# Fitting a minibinder to a muconolactone isomerase domain

The surface this binder covers is a helical stretch of the target, bordered by loops and a short piece of strand. It mixes methionines, leucines and prolines with asparagines and acidic side chains. The target is a muconolactone isomerase domain-containing protein from a Bacteroidota bacterium, and the sequence here may be just one domain of it.

Target sequence: MCRPFFTNLAYMVYFQVYSKLPELTEDMISRIPEHRQKVDRLLALGRIVSYSVSFERDALWMTVYAANEMAVMDILADLPLNELLNPKITPLMFHLSPDMVTTPSWN

Starting minibinder, 65 residues: MSAVARLLKIFKGGDPRKVKFYLKFVKFMRRMGYSDEEILEKLVEKGLPPEEAREIIAEVRREEQ

All structures here are modelled, so every effect on binding is a prediction and not a measurement.

The target's helices contribute M28, E69, M70, M73, D74, L76, A77, N82 and E83 to the site. Its loops add P22, N68, L85, N86 and P87, and a strand adds I89. Below, target residues are identified as such, and all others belong to the binder. Each step mutates the best design so far and is compared with it.

## Binder helices 2 and 3

Q: Step 1 is Y22R+K46Q, which puts a positive charge on helix 2 and takes one off helix 3. The starting design has no reliable placement on the target, so the old residues have no known partners. What happens?

A: Computed binding goes down. The variant also lacks a dependable pose, so contacts cannot explain the decline.

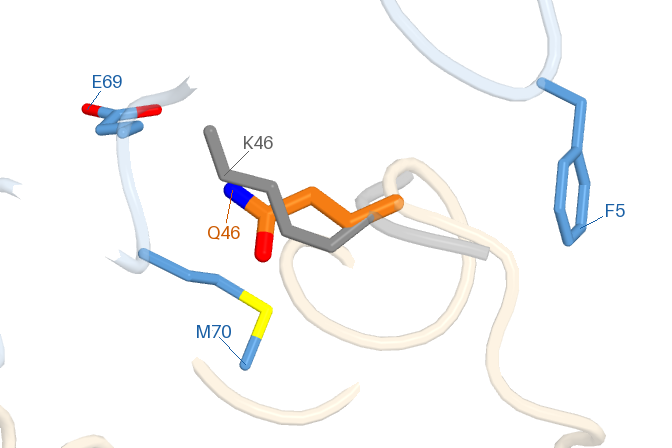
K46Q near target F5, E69 and M70, with the old side chain gray, the new one orange and target residues blue. These views use one predicted model apiece and draw its polar contacts as dashes; some don't hold up in repeat predictions, and the text doesn't count them.

Q: Step 2, M29I+M32F+K46R, replaces two flexible helix 2 methionines with a branched chain and a ring, and swaps one cation for another. How does it compare with the start?

A: It scores below the start. Reshaping these nonpolar side chains while keeping the charge leaves the binder's position unresolved.

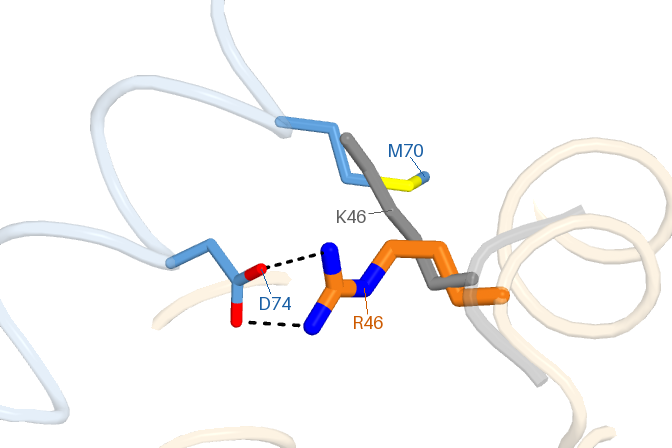
K46R with target M70 and D74.

Q: Step 3 makes K46Q alone, exchanging a long, charged side chain for a shorter, neutral amide. What does the model expect?

A: The mutation is expected to hurt in this background. Losing a positive charge might weaken attraction to an acidic surface, but neither design docks clearly enough to support that guess.

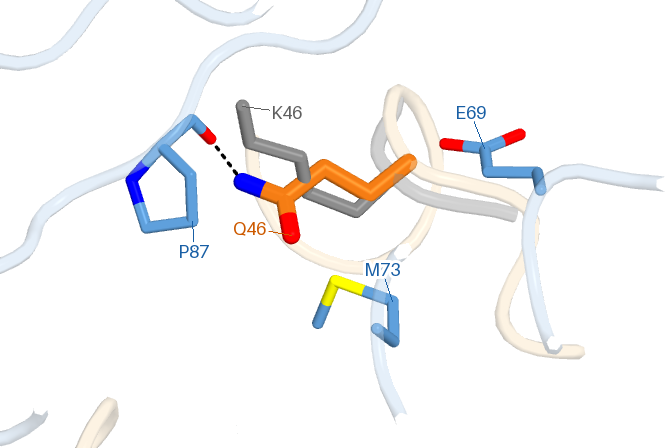
K46Q with target E69, M73 and P87.

Q: Step 4 is R17M+F25M+F28W. Along helix 2, it removes a charge, trades one ring for a flexible chain and enlarges another ring. Which way does binding move in the model?

A: Computed binding goes down. This mostly nonpolar set yields no trustworthy pose, and the three effects cannot be separated.

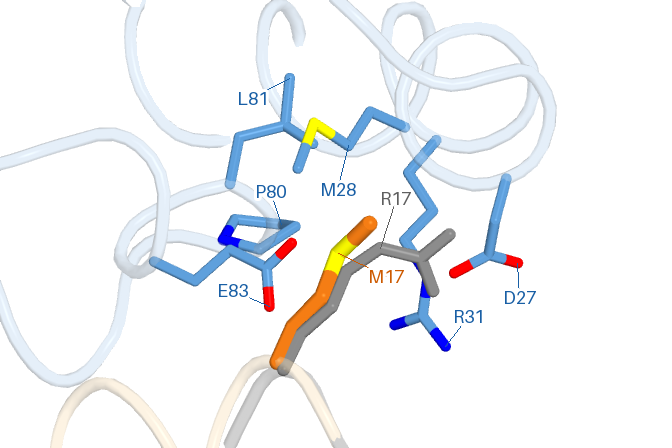
R17M with target residues including M28, L81 and E83.

Q: Step 5, F21I+Y22F, puts an aliphatic side chain at 21 and strips the hydroxyl from its neighbor. How does the pair fare?

A: It is computed to be unfavorable. Placement remains uncertain, so no particular contact can be blamed.

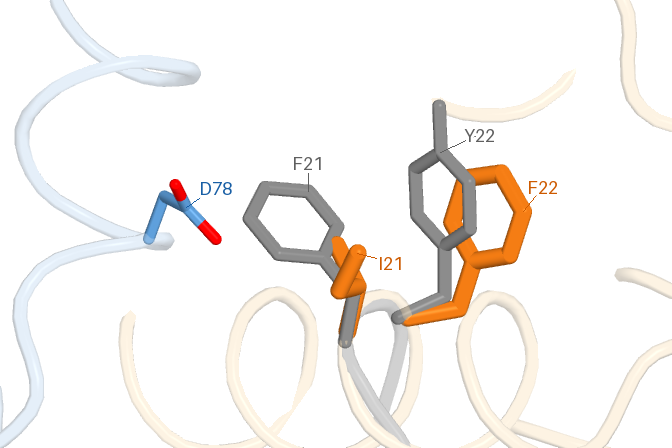
F21I+Y22F with target D78.

Q: Step 6 changes helix 3 through E38Q+K46R, removing a negative charge and replacing an amine with a guanidinium group. What is the effect?

A: The variant is less likely to bind, by the model. Shifting the net charge in the positive direction does not settle the binder here, despite the target's acidic residues.

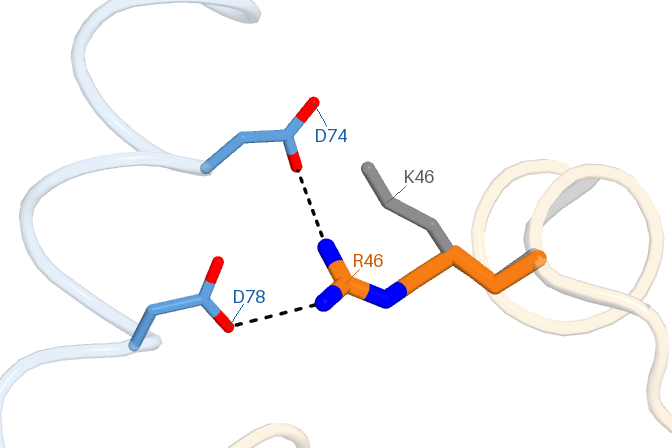
K46R with target D74 and D78.

Q: Step 7 is R17N+F28Y+K46Q. Two cations become amides, and the ring at 28 gains a hydroxyl. Where does it land?

A: It scores below the start, which remains the best design so far. Again there is no firm pose from which to read a reason.

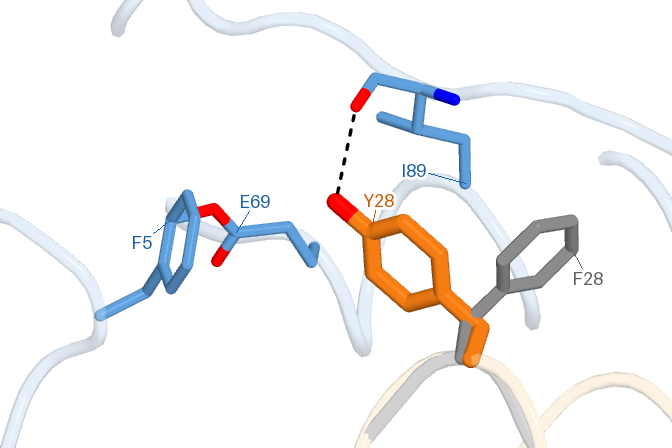
F28Y with target F5, E69 and I89.

Q: Step 8, K24Q+F25Y+M32Y, neutralizes a lysine and places tyrosines two turns apart on helix 2. None of the old residues has an assignable partner. What follows?

A: Computed binding goes up, and all three mutations are carried forward. The binder now takes a definite position. Y25 lies against target M70, M73 and A77 and hydrogen bonds to target D74. Y32 rests on target N68 and M70, while Q24 only grazes target M73, N86 and P87.

Tyrosine plausibly suits this patch because its ring can cover methionines while its hydroxyl meets a polar neighbor. This step alone cannot divide the credit.

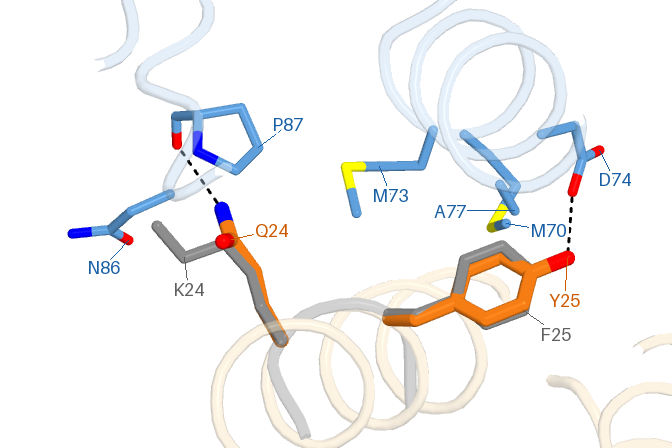
F25Y+K24Q with target M70, M73, D74, A77, N86 and P87.

## Around target M70, M73 and A77

Q: Step 9 is K20N+K46Q. K20 leans on target N86, while K46 touches target A77 and forms a salt bridge with target D78. What comes of turning both into amides?

A: The pair is expected to help and is kept. N20 hydrogen bonds to target N86, and Q46 stays against target A77 without the salt bridge. Elsewhere, F21 gains contact with target L85, and Y34 with target M70.

The new bond and packing may outweigh the lost ion pair. K46Q alone is unfavorable in step 3, so either K20N supplies the benefit or glutamine's value depends on the docked background.

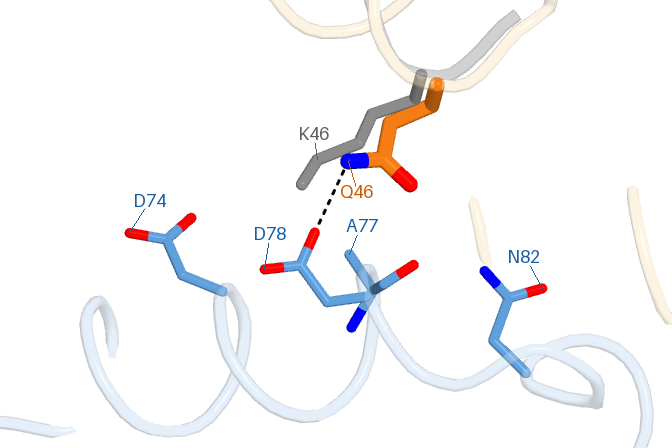
K46Q with target D74, A77, D78 and N82.

Q: Step 10, Y25F, removes only a hydroxyl. Y25 sits against target M70, M73, D74 and A77 and hydrogen bonds to that aspartate. How does phenylalanine compare?

A: It scores far below the best design so far, and the model can no longer place the binder reliably. Since the ring is unchanged, the hydroxyl's bond to target D74 is the likely anchor. This also suggests that F25Y matters in step 8. Y25 stays.

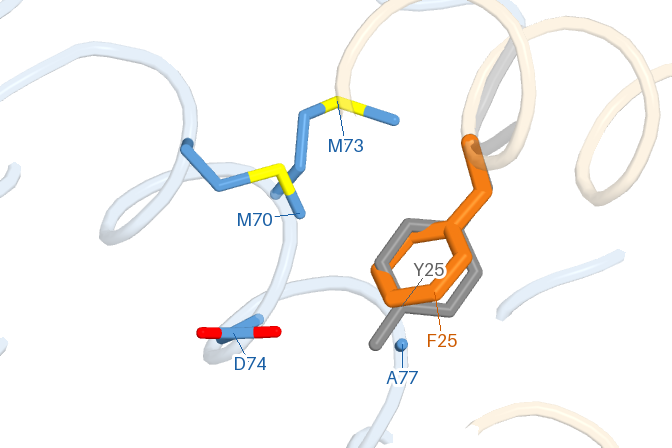
Y25F with target M70, M73, D74 and A77.

Q: Step 11 is M29L. M29 nestles against target M70, and leucine is a nonpolar residue of similar size. What does the swap do?

A: Computed binding goes down sharply, and the pose becomes uncertain. Methionine is unbranched and flexible, so it may mold around target M70 in a way that the shorter, forked leucine cannot. Hydrophobicity alone appears insufficient, and M29 stays.

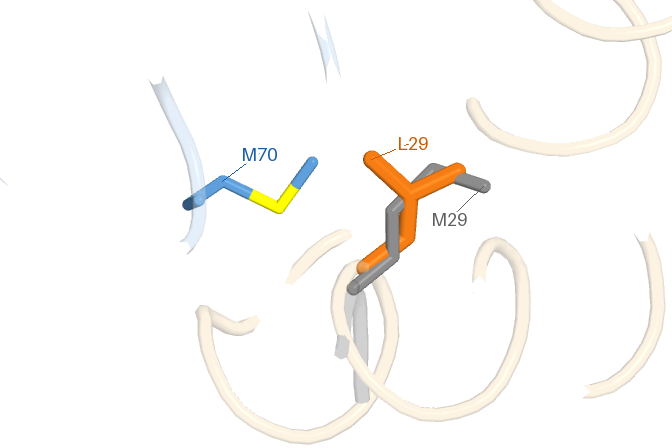
M29L with target M70.

Q: Step 12, F28Y, adds a hydroxyl to a ring that covers target E69, M70 and M73. What is the forecast?

A: The mutation is computed to be favorable and is carried forward. Y28 touches the same residues with no new hydrogen bond, so the contacts do not explain the gain. A polar tip may simply be more comfortable near target E69 and water. The same mutation belongs to the losing set in step 7, where the binder has no settled interface.

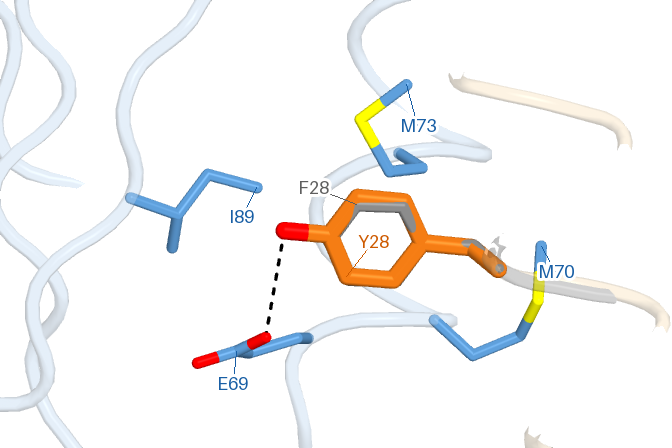
F28Y with target E69, M70, M73 and I89.

Q: Step 13 is F21L+Y28R+Q46K. F21 is surrounded by target M73, L76, A77, N82, L85 and P87. Y28 covers target E69, M70 and M73, and Q46 touches target A77. How do a leucine and two cations perform?

A: The variant is far less likely to bind, by the model, and is discarded. No dependable pose survives. Leucine may underfill the space around 21, and arginine may cover methionines less well than a ring does, but neither effect is isolated.

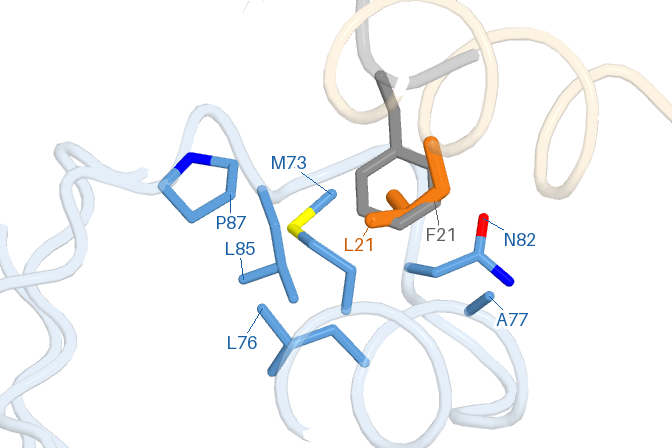
F21L with target M73, L76, A77, N82, L85 and P87.

## The rim near target N82 and E83

Q: Step 14 is Y22R+Q46N. Y22 hydrogen bonds to target N82, and Q46 rests on target A77. What happens with a cation at 22 and a shorter amide at 46?

A: The pair is expected to hurt badly and is dropped. R22 only brushes target E83, and N46 has no lasting partner. The rim also rearranges: R17 leaves target M28 and E83, R17 and K18 meet target L84, and F21 reaches target E83.

D15 moves away from the like charge of target E83, but any relief is apparently too small to offset the other changes. Either mutation could be driving the shift.

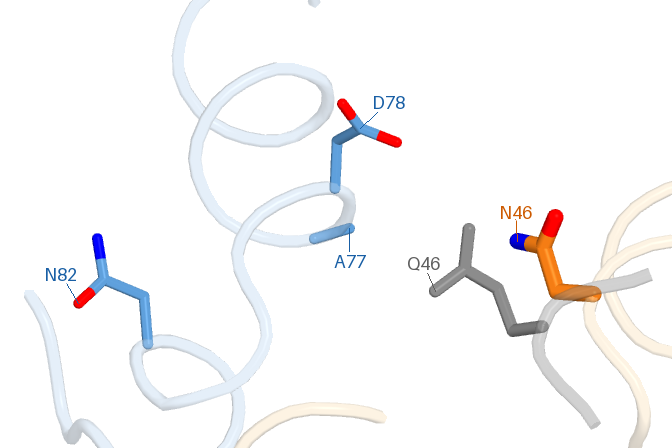
Q46N with target A77, D78 and N82.

Q: Step 15 is R17N+V19I+P49S. R17 stretches across target P22, M28 and E83, whereas V19 and the loop residue P49 make no persistent contact. How does this set fare?

A: It scores above the best design so far and replaces it. N17 retains only target P22, and neither I19 nor S49 engages the target. The contacts offer no clear explanation. A shorter residue at 17 may cost less to immobilize, or the other mutations may adjust the binder's own fold.

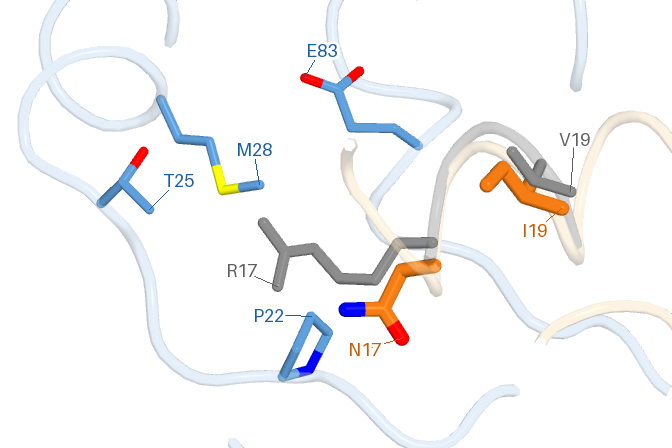
R17N+V19I with target P22, T25, M28 and E83.

Q: Step 16 is F11M+Y22L+I39S. Y22 hydrogen bonds to target N82, while F11 in a loop and I39 in helix 3 have no regular target partners. What is the result?

A: Computed binding goes up, and all three are kept. None of the new side chains holds a contact with the target. Instead, K18 now hydrogen bonds to target N82, and Q46 exchanges its packing against target A77 for a hydrogen bond to that residue's backbone. Y28 loses touch with target M70.

The bond from Y22 thus seems replaceable when another residue can serve target N82. The benefit is probably indirect and cannot be assigned to one mutation.

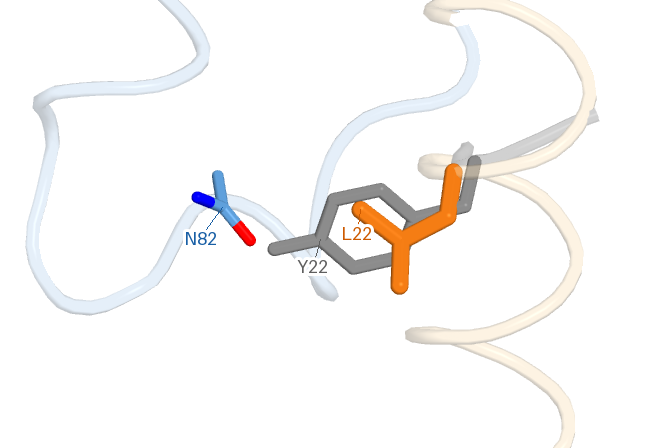
Y22L with target N82.

## Helix 2 and its flanking loops

Q: Step 17 is D15S+N17R+Y34A. D15 sits near the like charge of target E83, N17 now touches target P22 and E83, and Y34 lies on target M70. Where does the balance fall?

A: The combination is computed to be unfavorable and is not kept. S15 just skims target E83, and R17 touches target P22 and hydrogen bonds to the backbone of target L84. At the other end, A34 falls out of contact and Y32 loses a hydrogen bond to the backbone of target E69.

The losses around target M70 plausibly outweigh the removed repulsion and the new bond. Arginine at 17 could also carry a cost, as step 15 allows.

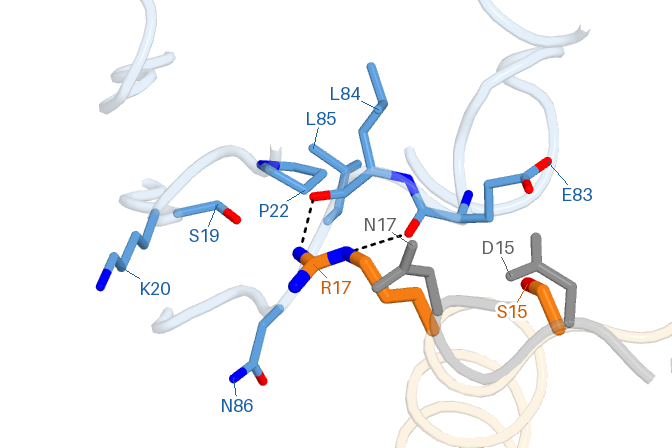
N17R+D15S with target residues including P22, E83 and L84.

Q: Step 18, F21Y+Y28F+M29L, adds a hydroxyl to one ring, removes it from another and introduces leucine. F21 contacts target M73, L76, A77, N82, L85 and P87. Y28 contacts target E69, M73 and I89, and M29 meets target M70. What does the model say?

A: The variant scores far below the best design so far and loses its defined placement. M29L alone has that effect in step 11, and Y28F reverses the gain of step 12. A hydroxyl may also fit poorly in the largely nonpolar space around 21, but this set cannot establish that.

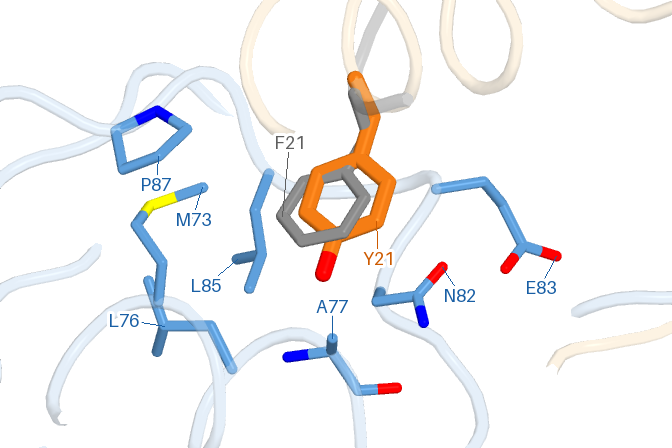
F21Y with target residues including M73, L76, N82, L85 and P87.

Q: Step 19 is D15S+N17R+Y25R. D15 is close to target E83, and N17 touches target P22 and E83. Y25 covers target M70, M73 and A77 while hydrogen bonding to target D74. How does this more positive variant compare?

A: It is far less likely to bind, by the model, and is set aside. R25 forms a salt bridge with target D74 and keeps target M73 and A77, but leaves target M70. The hydrogen bonds from K18 to target N82 and from N20 to target N86 vanish, as does the contact of F21 with target L85.

New packing of Q24, Y28 and Q46 on target P87, M70 and A77, respectively, does not compensate. Together with step 10, this suggests that position 25 needs both ring and hydroxyl, although the accompanying mutations may share the blame.

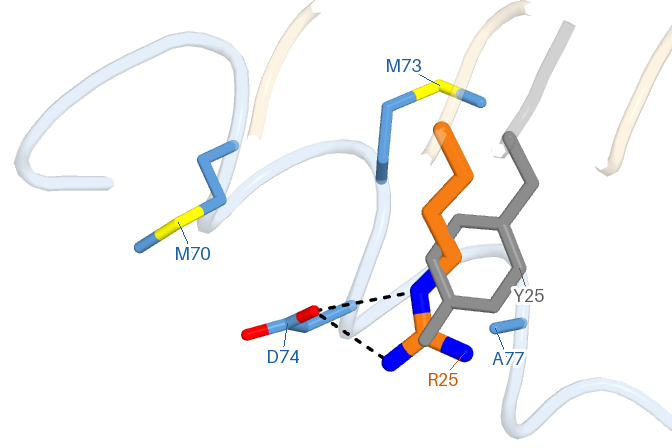
Y25R with target M70, M73, D74 and A77.

## The whole interface

The best design overall comes from step 16. It carries F11M+R17N+V19I+K20N+Y22L+K24Q+F25Y+F28Y+M32Y+I39S+K46Q+P49S, scores far above the start and has a confidently predicted interface.

Final sequence: MSAVARLLKIMKGGDPNKINFLLQYVKYMRRYGYSDEESLEKLVEQGLSPEEAREIIAEVRREEQ

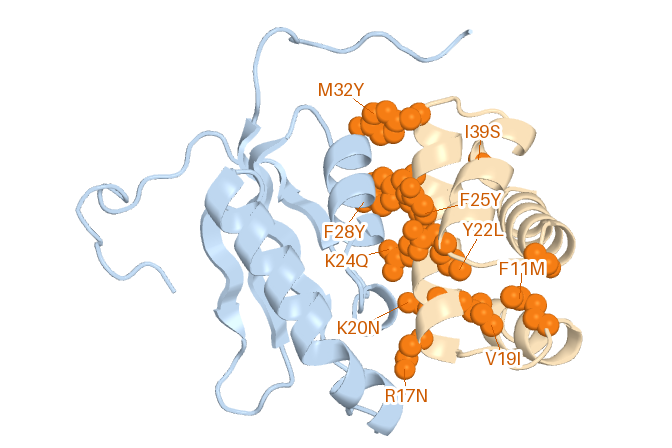
The whole final complex, with the target pale blue, the binder pale orange and side chains that differ from the start as orange spheres.

The predictions favor a helix that lays aromatic rings across target M70, M73 and A77. Single mutations give the firmest evidence: tyrosine over phenylalanine at 25, where it bonds to target D74; methionine over leucine at 29, against target M70; and tyrosine over phenylalanine at 28. Contacts and combined mutations also support F21 among target L76, L85 and P87, and Y32 and Y34 around target M70.

Around this core, the predictions favor hydrogen bonding side chains. N20 and Q24 pair with target N86, K18 with target N82, and Q46 with both target N82 and the backbone of target A77. Position 22 need not touch the target. D15 remains near acidic target E83, and its replacement is never tested alone.

The changes to avoid, by the model, are removing the hydroxyl at 25 and putting a branched leucine at 29. With less certainty, the same goes for giving up the rings at 21, 25, 28 or 34. Although the site is acidic, the predictions favor close aromatic packing and well-placed hydrogen bonds over added positive charge.